# Fitting an antibody to the SAM domain of pTKL

The surface this antibody covers is mostly helical, with short loops bringing its charged, aromatic and aliphatic side chains together. It belongs to the SAM domain of pTKL, an inactive protein tyrosine kinase from Plasmodium falciparum. Every structure and binding effect here is computed, and none has been measured.

Target: WSLREVIQWLMLCNVPVKWLISFYKNNITGDKLKYININTIRNELGIIAYGHAIKILQLIKNLQVM

Starting antibody Fv: VH: QVQLQQPGTELVNPGASLKMSCKTSGYTFKWESMHWVKQTPGQGLEWIGAILHFDSFTSYSQKFKGKATLTTDTSSSTAYMQLSSLTSEDSAVYYCAREEEDGIAYWGQGTSVTVSS VL: QIVLTQSPSSLAVSVGEKVTLSCKSSQSLLLRANGKNALAWYQQKSGRSPKLLLHWASTRASGVPDRFTGSGSGTDFTLTISSVKAEDLAVYYCQQDFFLPWTFGGGTKLEIK

Structure prediction before any mutation:
Amino acid sequence: WSLREVIQWLMLCNVPVKWLISFYKNNITGDKLKYININTIRNELGIIAYGHAIKILQLIKNLQVM
Amino acid sequence: QVQLQQPGTELVNPGASLKMSCKTSGYTFKWESMHWVKQTPGQGLEWIGAILHFDSFTSYSQKFKGKATLTTDTSSSTAYMQLSSLTSEDSAVYYCAREEEDGIAYWGQGTSVTVSS
Amino acid sequence: QIVLTQSPSSLAVSVGEKVTLSCKSSQSLLLRANGKNALAWYQQKSGRSPKLLLHWASTRASGVPDRFTGSGSGTDFTLTISSVKAEDLAVYYCQQDFFLPWTFGGGTKLEIK
Repeated sequence: WSLREVIQWLMLCNVPVKWLISFYKNNITGDKLKYININTIRNELGIIAYGHAIKILQLIKNLQVM
Repeated sequence: QVQLQQPGTELVNPGASLKMSCKTSGYTFKWESMHWVKQTPGQGLEWIGAILHFDSFTSYSQKFKGKATLTTDTSSSTAYMQLSSLTSEDSAVYYCAREEEDGIAYWGQGTSVTVSS
Repeated sequence: QIVLTQSPSSLAVSVGEKVTLSCKSSQSLLLRANGKNALAWYQQKSGRSPKLLLHWASTRASGVPDRFTGSGSGTDFTLTISSVKAEDLAVYYCQQDFFLPWTFGGGTKLEIK
């Protein structure tokens, strides 16, 4: 998936714009999603709260199954 | 500001189960997690697990798998922890703590559980 | 899991003295995304729940007096009370939020002479 397609899907999942900006700034394309884990989300994307990081990871995993 | 309400004390028999509540004043963003912490007299603080209120996702400390079960009731903004097969080692103060977006946790006043002999 | 080691385990000081409490982590708590350390300091008075003093190692929570300061980075952290007051009688815990499970130091008991 392109960066645009990743961002569009996360928008449909009600991901806040400030975190979509983090995905955009870090160029998180579909091929990068398989390497994302809780540490990457917190440490590189700046999504700090553990519950938020878990939810983002779950959404990413659901995208990869599709 | 987040406010958490827990029952003050629980007296229970060995071998029984106990379900304790943690009522919050509501969620501003629905992905915040509720964490649970055990404090034993003189032994300090141990993390039990966490639950996402609207998603029912749970994460448990390995030590507490099979002992603790976390659930939620979305209609009442209440998180629950059930402790099974109670022994004297389960006598402790149990806190709920809600983690907000900035990683700051707000703590309830704690539930003091005494497992009678 | 991340182990936090606090020292000393207890100390007694007079009102107005400076105290320094240590917390050492078994691994770095530095989050690259914001350049801050995922370490909190809590004060717990007898019979009360833990009260947040500092988060991000050095940022005071709302309503916390200036005499409480935090310093350190990576693995070594310090809580300093510049001029102890009688009301500071408590146990002080450090806590990491870098990884689950949350882990806590064993605590430092501060007594007032």

Antibody residues are marked heavy or light and numbered sequentially along each chain; unmarked residues are the target's. Each variant is compared with the parent, the best design so far, and its substitutions carry forward only if it becomes the new parent.

## Around heavy CDR-H2

Problem: Is the target predicted to be bound more firmly with heavy F57K + heavy G103I + light F99L?

Solution: No, about as firmly. Neither this variant nor the starting design settles into a reliable pose, so there are no contacts to compare.

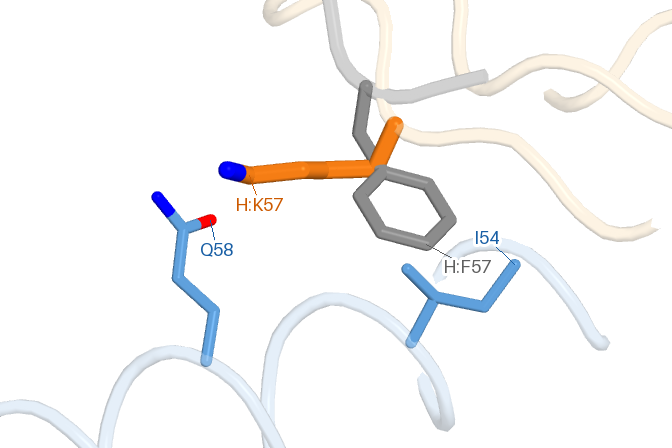
Heavy F57K near Ile54 and Gln58, with the old side chain gray, the new one orange and target residues blue. Only one of the repeated predictions is pictured each time, with dashes for its possible hydrogen bonds; a bond that most other predictions lack is treated as absent in the text.

Problem: Would heavy F29L + heavy L52F + light L100M hurt the predicted grip?

Solution: Yes, it would weaken. All three positions stay hydrophobic but change shape. With the pose still uncertain, contacts cannot explain the loss.

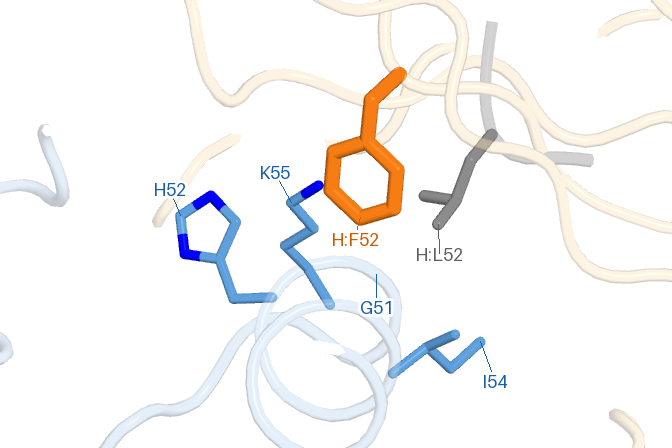
Heavy L52F with Gly51, His52, Ile54 and Lys55.

Problem: Say we engineer in heavy F57H. Gain, loss or no real change in predicted binding?

Solution: Gain, and this becomes the parent. A well-defined pose emerges, with heavy His57 resting against Ile54. Histidine keeps a flat ring but is smaller and more polar than phenylalanine, which may suit a partly exposed spot.

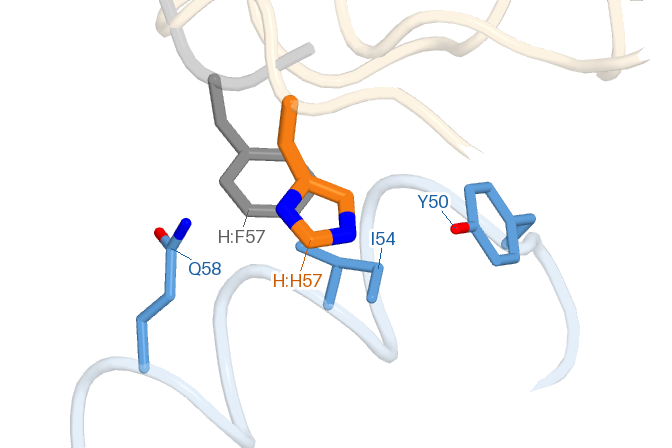
Heavy F57H with Tyr50, Ile54 and Gln58.

## The CDR3 loops and their neighbors

Problem: Does heavy F54Y + heavy E101D + light D97Y strengthen the modelled hold?

Solution: No, it stays roughly where it was. Salt bridges from heavy Glu101 to Lys18 and light Asp97 to Arg42 disappear, though light Tyr97 keeps the backbone hydrogen bond to Arg42. New packing on Tyr50 by heavy Ser59 and heavy Glu99 may compensate.

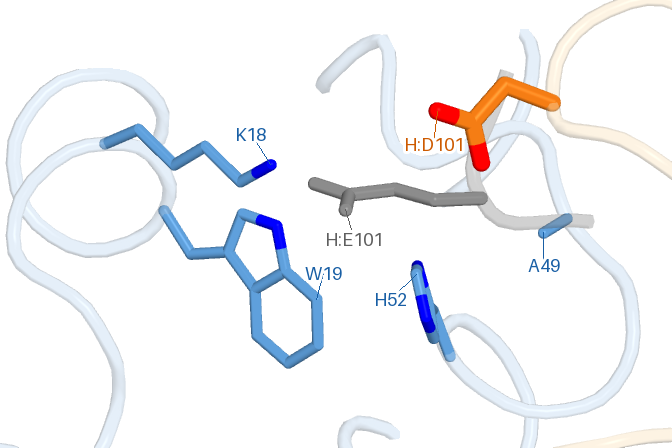
Heavy E101D with Lys18, Trp19, Ala49 and His52.

Problem: I'm curious: should heavy D55Y + heavy E99D + light R32Q bind more firmly than the parent?

Solution: No, far less firmly, and the predicted pose dissolves. In the parent, heavy Asp55 hydrogen-bonds to Gln58, heavy Glu99 to the Tyr50 backbone, and light Arg32 forms a salt bridge with Glu44. Removing charges and shortening an acid could disturb any of these links.

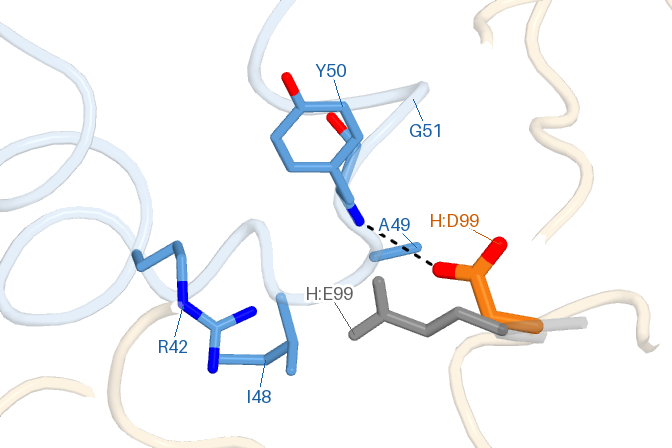
Heavy E99D with Arg42, Ile48, Ala49, Tyr50 and Gly51.

Problem: Would heavy E100T + heavy E101D + light D97Y loosen the modelled grip?

Solution: No, it should hold steady. Heavy position 100 only grazes Ala49 either way. The salt bridges to Lys18 and Arg42 go again, while heavy Asp101 stays against His52 and heavy Ser59 meets Tyr50.

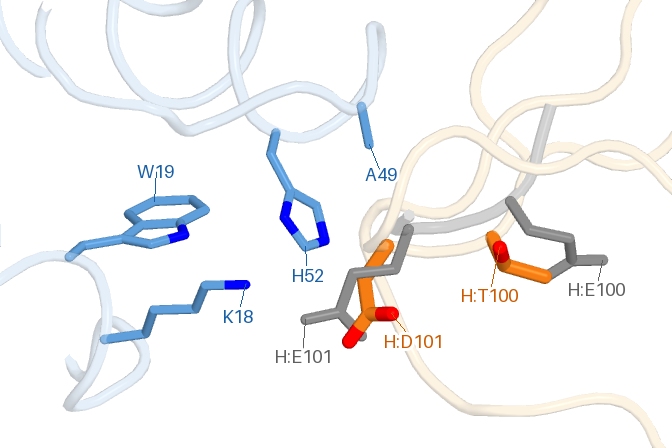
Heavy E101D + heavy E100T with Lys18, Trp19, Ala49 and His52.

Problem: Say we introduce heavy S33R + heavy E99V + light L31I. Which way does predicted binding move?

Solution: It drops sharply, leaving no dependable pose. Heavy Ser33 lies against Tyr50, where arginine may be too large, and valine cannot replace the side-chain hydrogen bond of heavy Glu99. Light Leu31, which leans on Asn43, changes shape too.

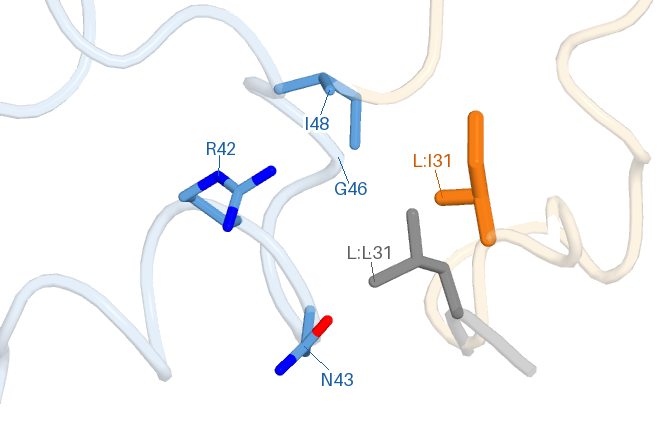
Light L31I with Arg42, Asn43, Gly46 and Ile48.

Problem: Does heavy A50E + heavy L52Y + light L100G strengthen predicted binding?

Solution: No, it gets much weaker and the pose becomes unreliable. Heavy Ala50 and light Leu100 both flank the target's Tyr50, so this plausibly crowds the ring with a charge while removing its hydrophobic support. Tyrosine also adds bulk where heavy Leu52 meets Gly51 and Ile54.

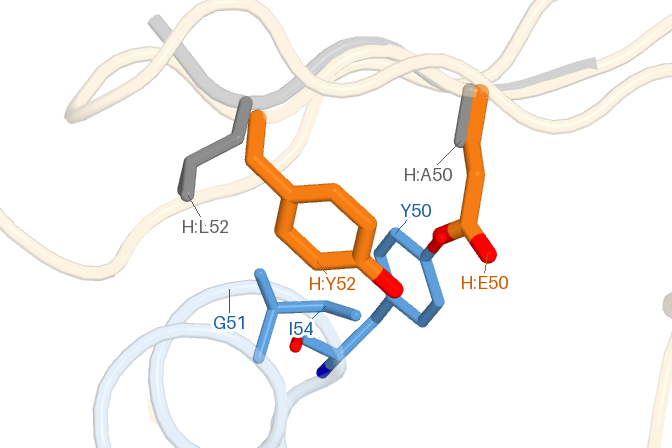
Heavy L52Y + heavy A50E laid onto the parent's pose, with Tyr50, Gly51 and Ile54.

Problem: Is the target expected to be held more firmly with heavy F54Y + light D97Y + light W102Y?

Solution: Yes, and this is the new parent. Light Tyr102 hydrogen-bonds to Arg42, where tryptophan made no lasting contact. Light Tyr97 trades the Arg42 salt bridge for packing on Ile48, while heavy Tyr54 makes no consistent contact. The new hydroxyl at light 102 is a plausible contributor, but it is never tested alone.

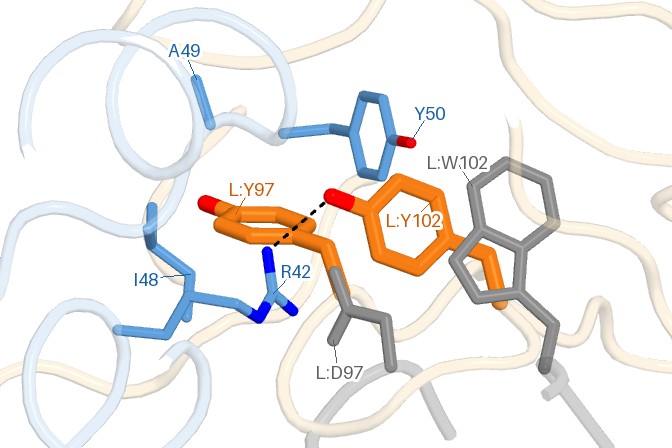
Light D97Y + light W102Y with Arg42, Ile48, Ala49 and Tyr50.

## The His52 and Asn43 sides

Problem: Would heavy E32D hurt the predicted grip?

Solution: No, it should hold steady. The shorter acid in CDR-H1 hydrogen-bonds to His52, which the glutamate did not reliably touch. A new bond need not pay, perhaps because both partners give up water to form it.

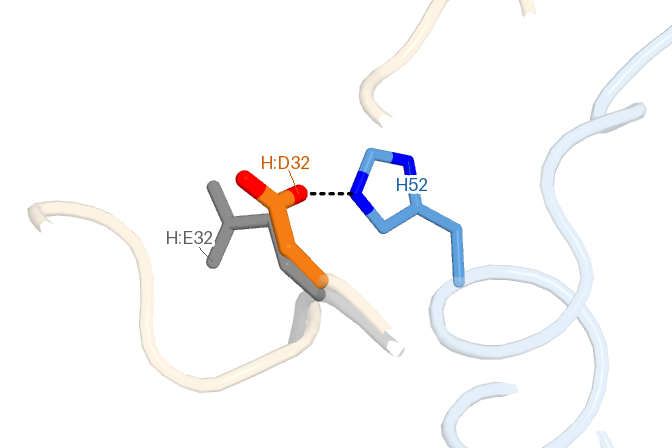
Heavy E32D with His52.

Problem: Say we make heavy E99V + heavy E101D + light Y97L. Predicted gain, loss or neither?

Solution: A large loss, with no trustworthy pose. The variant removes the acid that binds the Tyr50 backbone, shortens the one paired with Lys18, and takes away the ring on Ile48. Heavy Glu99 is a recurring suspect, although it never changes alone.

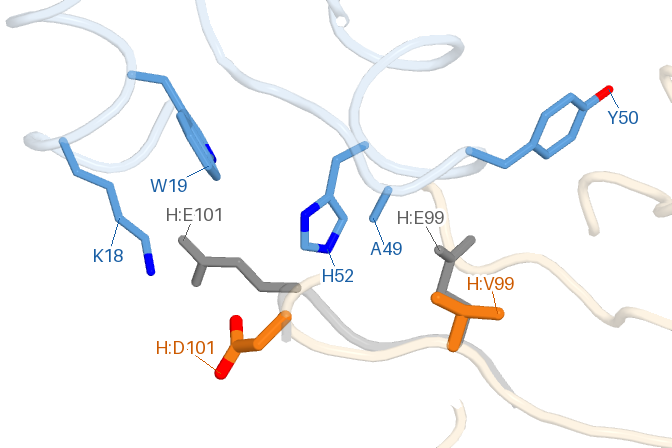
Heavy E101D + heavy E99V laid onto the parent's pose, with Lys18, Trp19, Ala49, Tyr50 and His52.

Problem: Does light F99P strengthen the modelled hold?

Solution: No, it stays about the same. Phenylalanine only brushes Arg42 and Asn43, and proline brushes Arg42, suggesting that the ring contributes little here.

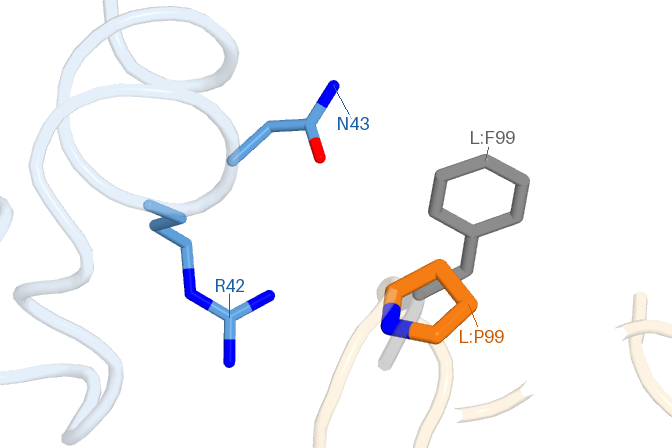
Light F99P with Arg42 and Asn43.

Problem: Should heavy E101D + light L31W + light L100V leave the target bound more firmly?

Solution: No, less firmly in the prediction, and the pose turns uncertain. Tryptophan may overfill the space light Leu31 occupies against Asn43 and Ile48. Valine may fall short of Tyr50, which light Leu100 reaches, and the acid facing Lys18 shortens as well.

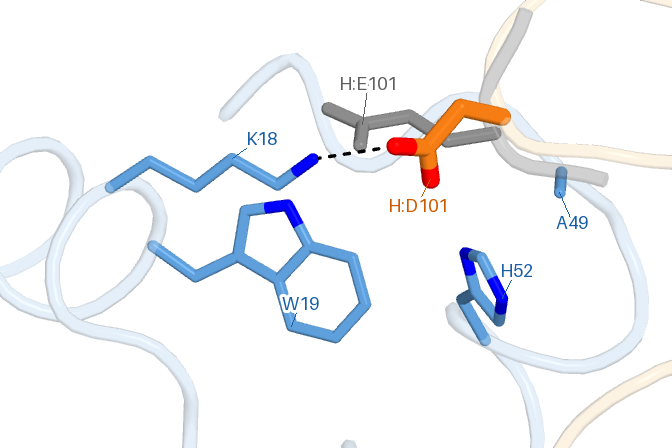
Heavy E101D with Lys18, Trp19, Ala49 and His52.

Problem: Would heavy D55L + heavy T58Y + light L31Q hurt predicted binding?

Solution: Yes, it would weaken. Heavy Leu55 cannot keep the aspartate's hydrogen bond to Gln58, and heavy Tyr58 skims Tyr50 just as threonine did. Light Gln31 bonds to the Arg42 backbone but gives up Ile48, possibly a poor exchange for hydrophobic packing.

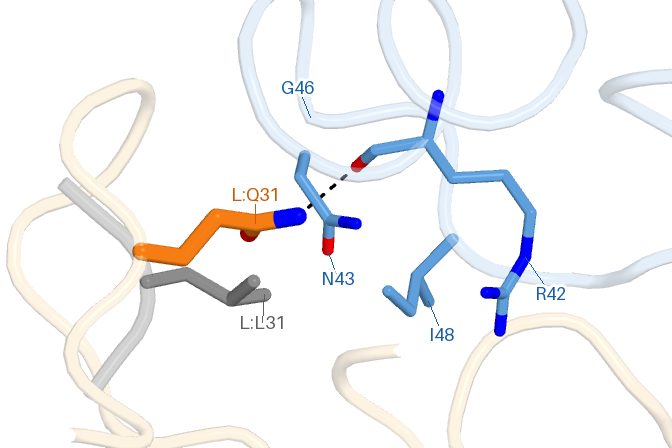
Light L31Q with Arg42, Asn43, Gly46 and Ile48.

## From Lys18 across Tyr50 to light CDR-L1

Problem: Say we build heavy L52A + heavy E101D + light R32K. Gain, loss or no real change in the prediction?

Solution: Gain, so it becomes the parent. Heavy Ala52 keeps Ile54 and touches Tyr50 in place of Gly51. Heavy Asp101 keeps the Lys18 salt bridge and adds a hydrogen bond to His52, while light position 32 makes no stable contact either way. Earlier variants with heavy E101D bring no gain, so the smaller heavy Ala52 may be letting the surfaces settle differently.

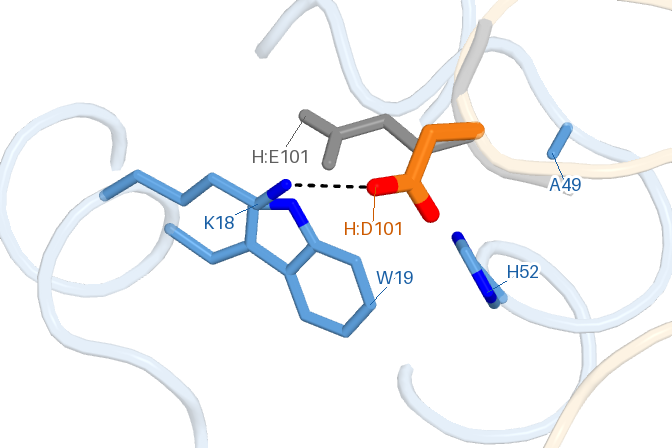
Heavy E101D with Lys18, Trp19, Ala49 and His52.

Problem: Does heavy A50N + heavy D101L + light Y102I strengthen the predicted hold?

Solution: No, it gets far weaker. Heavy Leu101 loses the polar links to Lys18 and His52, and light Ile102 touches Tyr50 instead of bonding to Arg42. Heavy Asn50 hardly meets Tyr50, and heavy Ser33 lets go of Tyr50 and Gly51. Fresh packing around Tyr50 apparently cannot cover these losses.

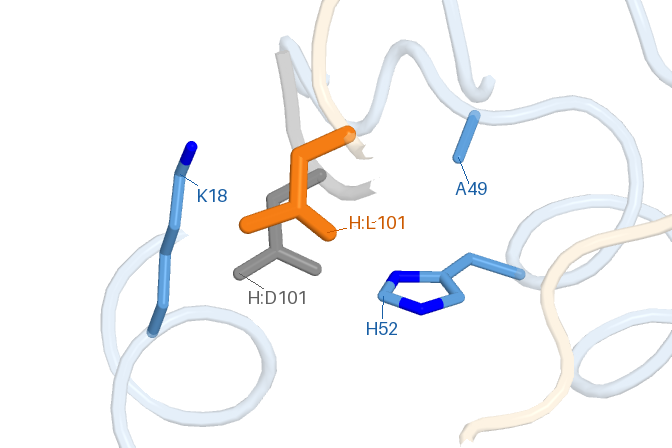
Heavy D101L with Lys18, Ala49 and His52.

Problem: Is heavy H53L + light L30V + light F99D predicted to bind more firmly than the parent?

Solution: Yes, and it takes over as parent. The new side chains explain little: heavy Leu53 stays clear of the target, light Val30 grazes Asn43, and light Asp99 grazes Arg42 where phenylalanine lay on Asn39. The benefit may be indirect, as the backbones of light Lys32 and heavy Thr58 now bond to Asn43 and Tyr50, respectively.

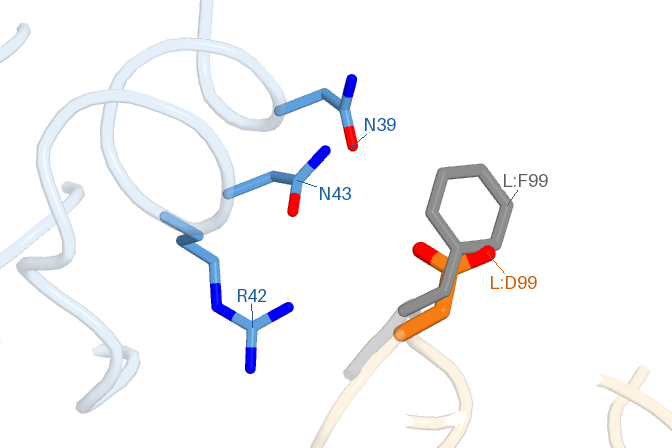
Light F99D with Asn39, Arg42 and Asn43.

Problem: Would heavy E32D + heavy E100T + light N37S hurt the modelled grip?

Solution: No, it would improve, and these substitutions are kept. Heavy Asp32 again bonds to His52, heavy Thr100 only skims Ala49 and His52, and light Ser37 makes no lasting contact. Heavy Phe29 gains packing on Pro16 and Trp19, as does heavy Asp55 on Ile54. Since heavy E32D alone is neutral in an earlier parent, the gain probably depends on context.

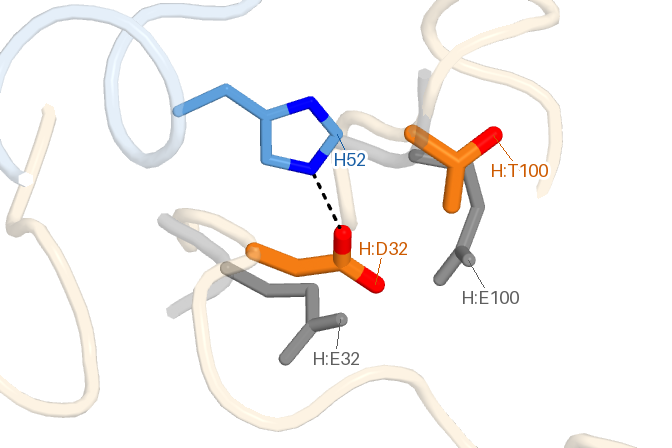
Heavy E32D + heavy E100T with His52.

## The whole interface

That last variant is the best overall, with a confidently modelled interface and far better predicted binding than the start.

Final design: VH: QVQLQQPGTELVNPGASLKMSCKTSGYTFKWDSMHWVKQTPGQGLEWIGAIALYDSHTSYSQKFKGKATLTTDTSSSTAYMQLSSLTSEDSAVYYCARETDDGIAYWGQGTSVTVSS VL: QIVLTQSPSSLAVSVGEKVTLSCKSSQSLVLKANGKSALAWYQQKSGRSPKLLLHWASTRASGVPDRFTGSGSGTDFTLTISSVKAEDLAVYYCQQYFDLPYTFGGGTKLEIK

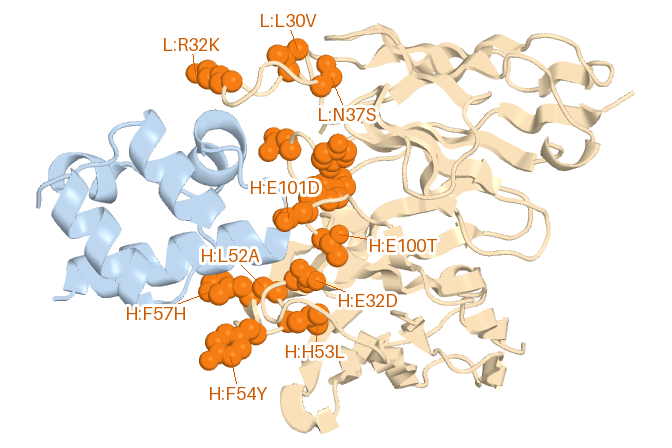
The final complex, with the target pale blue, the antibody pale orange and side chains that differ from the start as orange spheres.

The predictions favor a close fit around Tyr50: small side chains at heavy 33, 50 and 59, leucine at light 100, and heavy Glu99 reaching its backbone. Ile54 suits heavy Ala52, heavy Asp55 and heavy His57, the last being the only isolated improvement.

On one side, they favor heavy Asp101 pairing with Lys18 and joining heavy Asp32 at His52, while heavy Phe29 and heavy Trp31 cover Val15, Pro16 and Trp19. On the other, they favor light Tyr97 and light Tyr102 at Arg42, light Leu31 on Ile48, and light Lys32 gripping Asn43 and Glu44.

They disfavor larger side chains at heavy 33 and 50, aromatic rings at heavy 52, hydrophobic replacements for the acids at heavy 55, 99 and 101, and giving up the leucines at light 31 and 100. These warnings all come from combined substitutions, so each is an inference.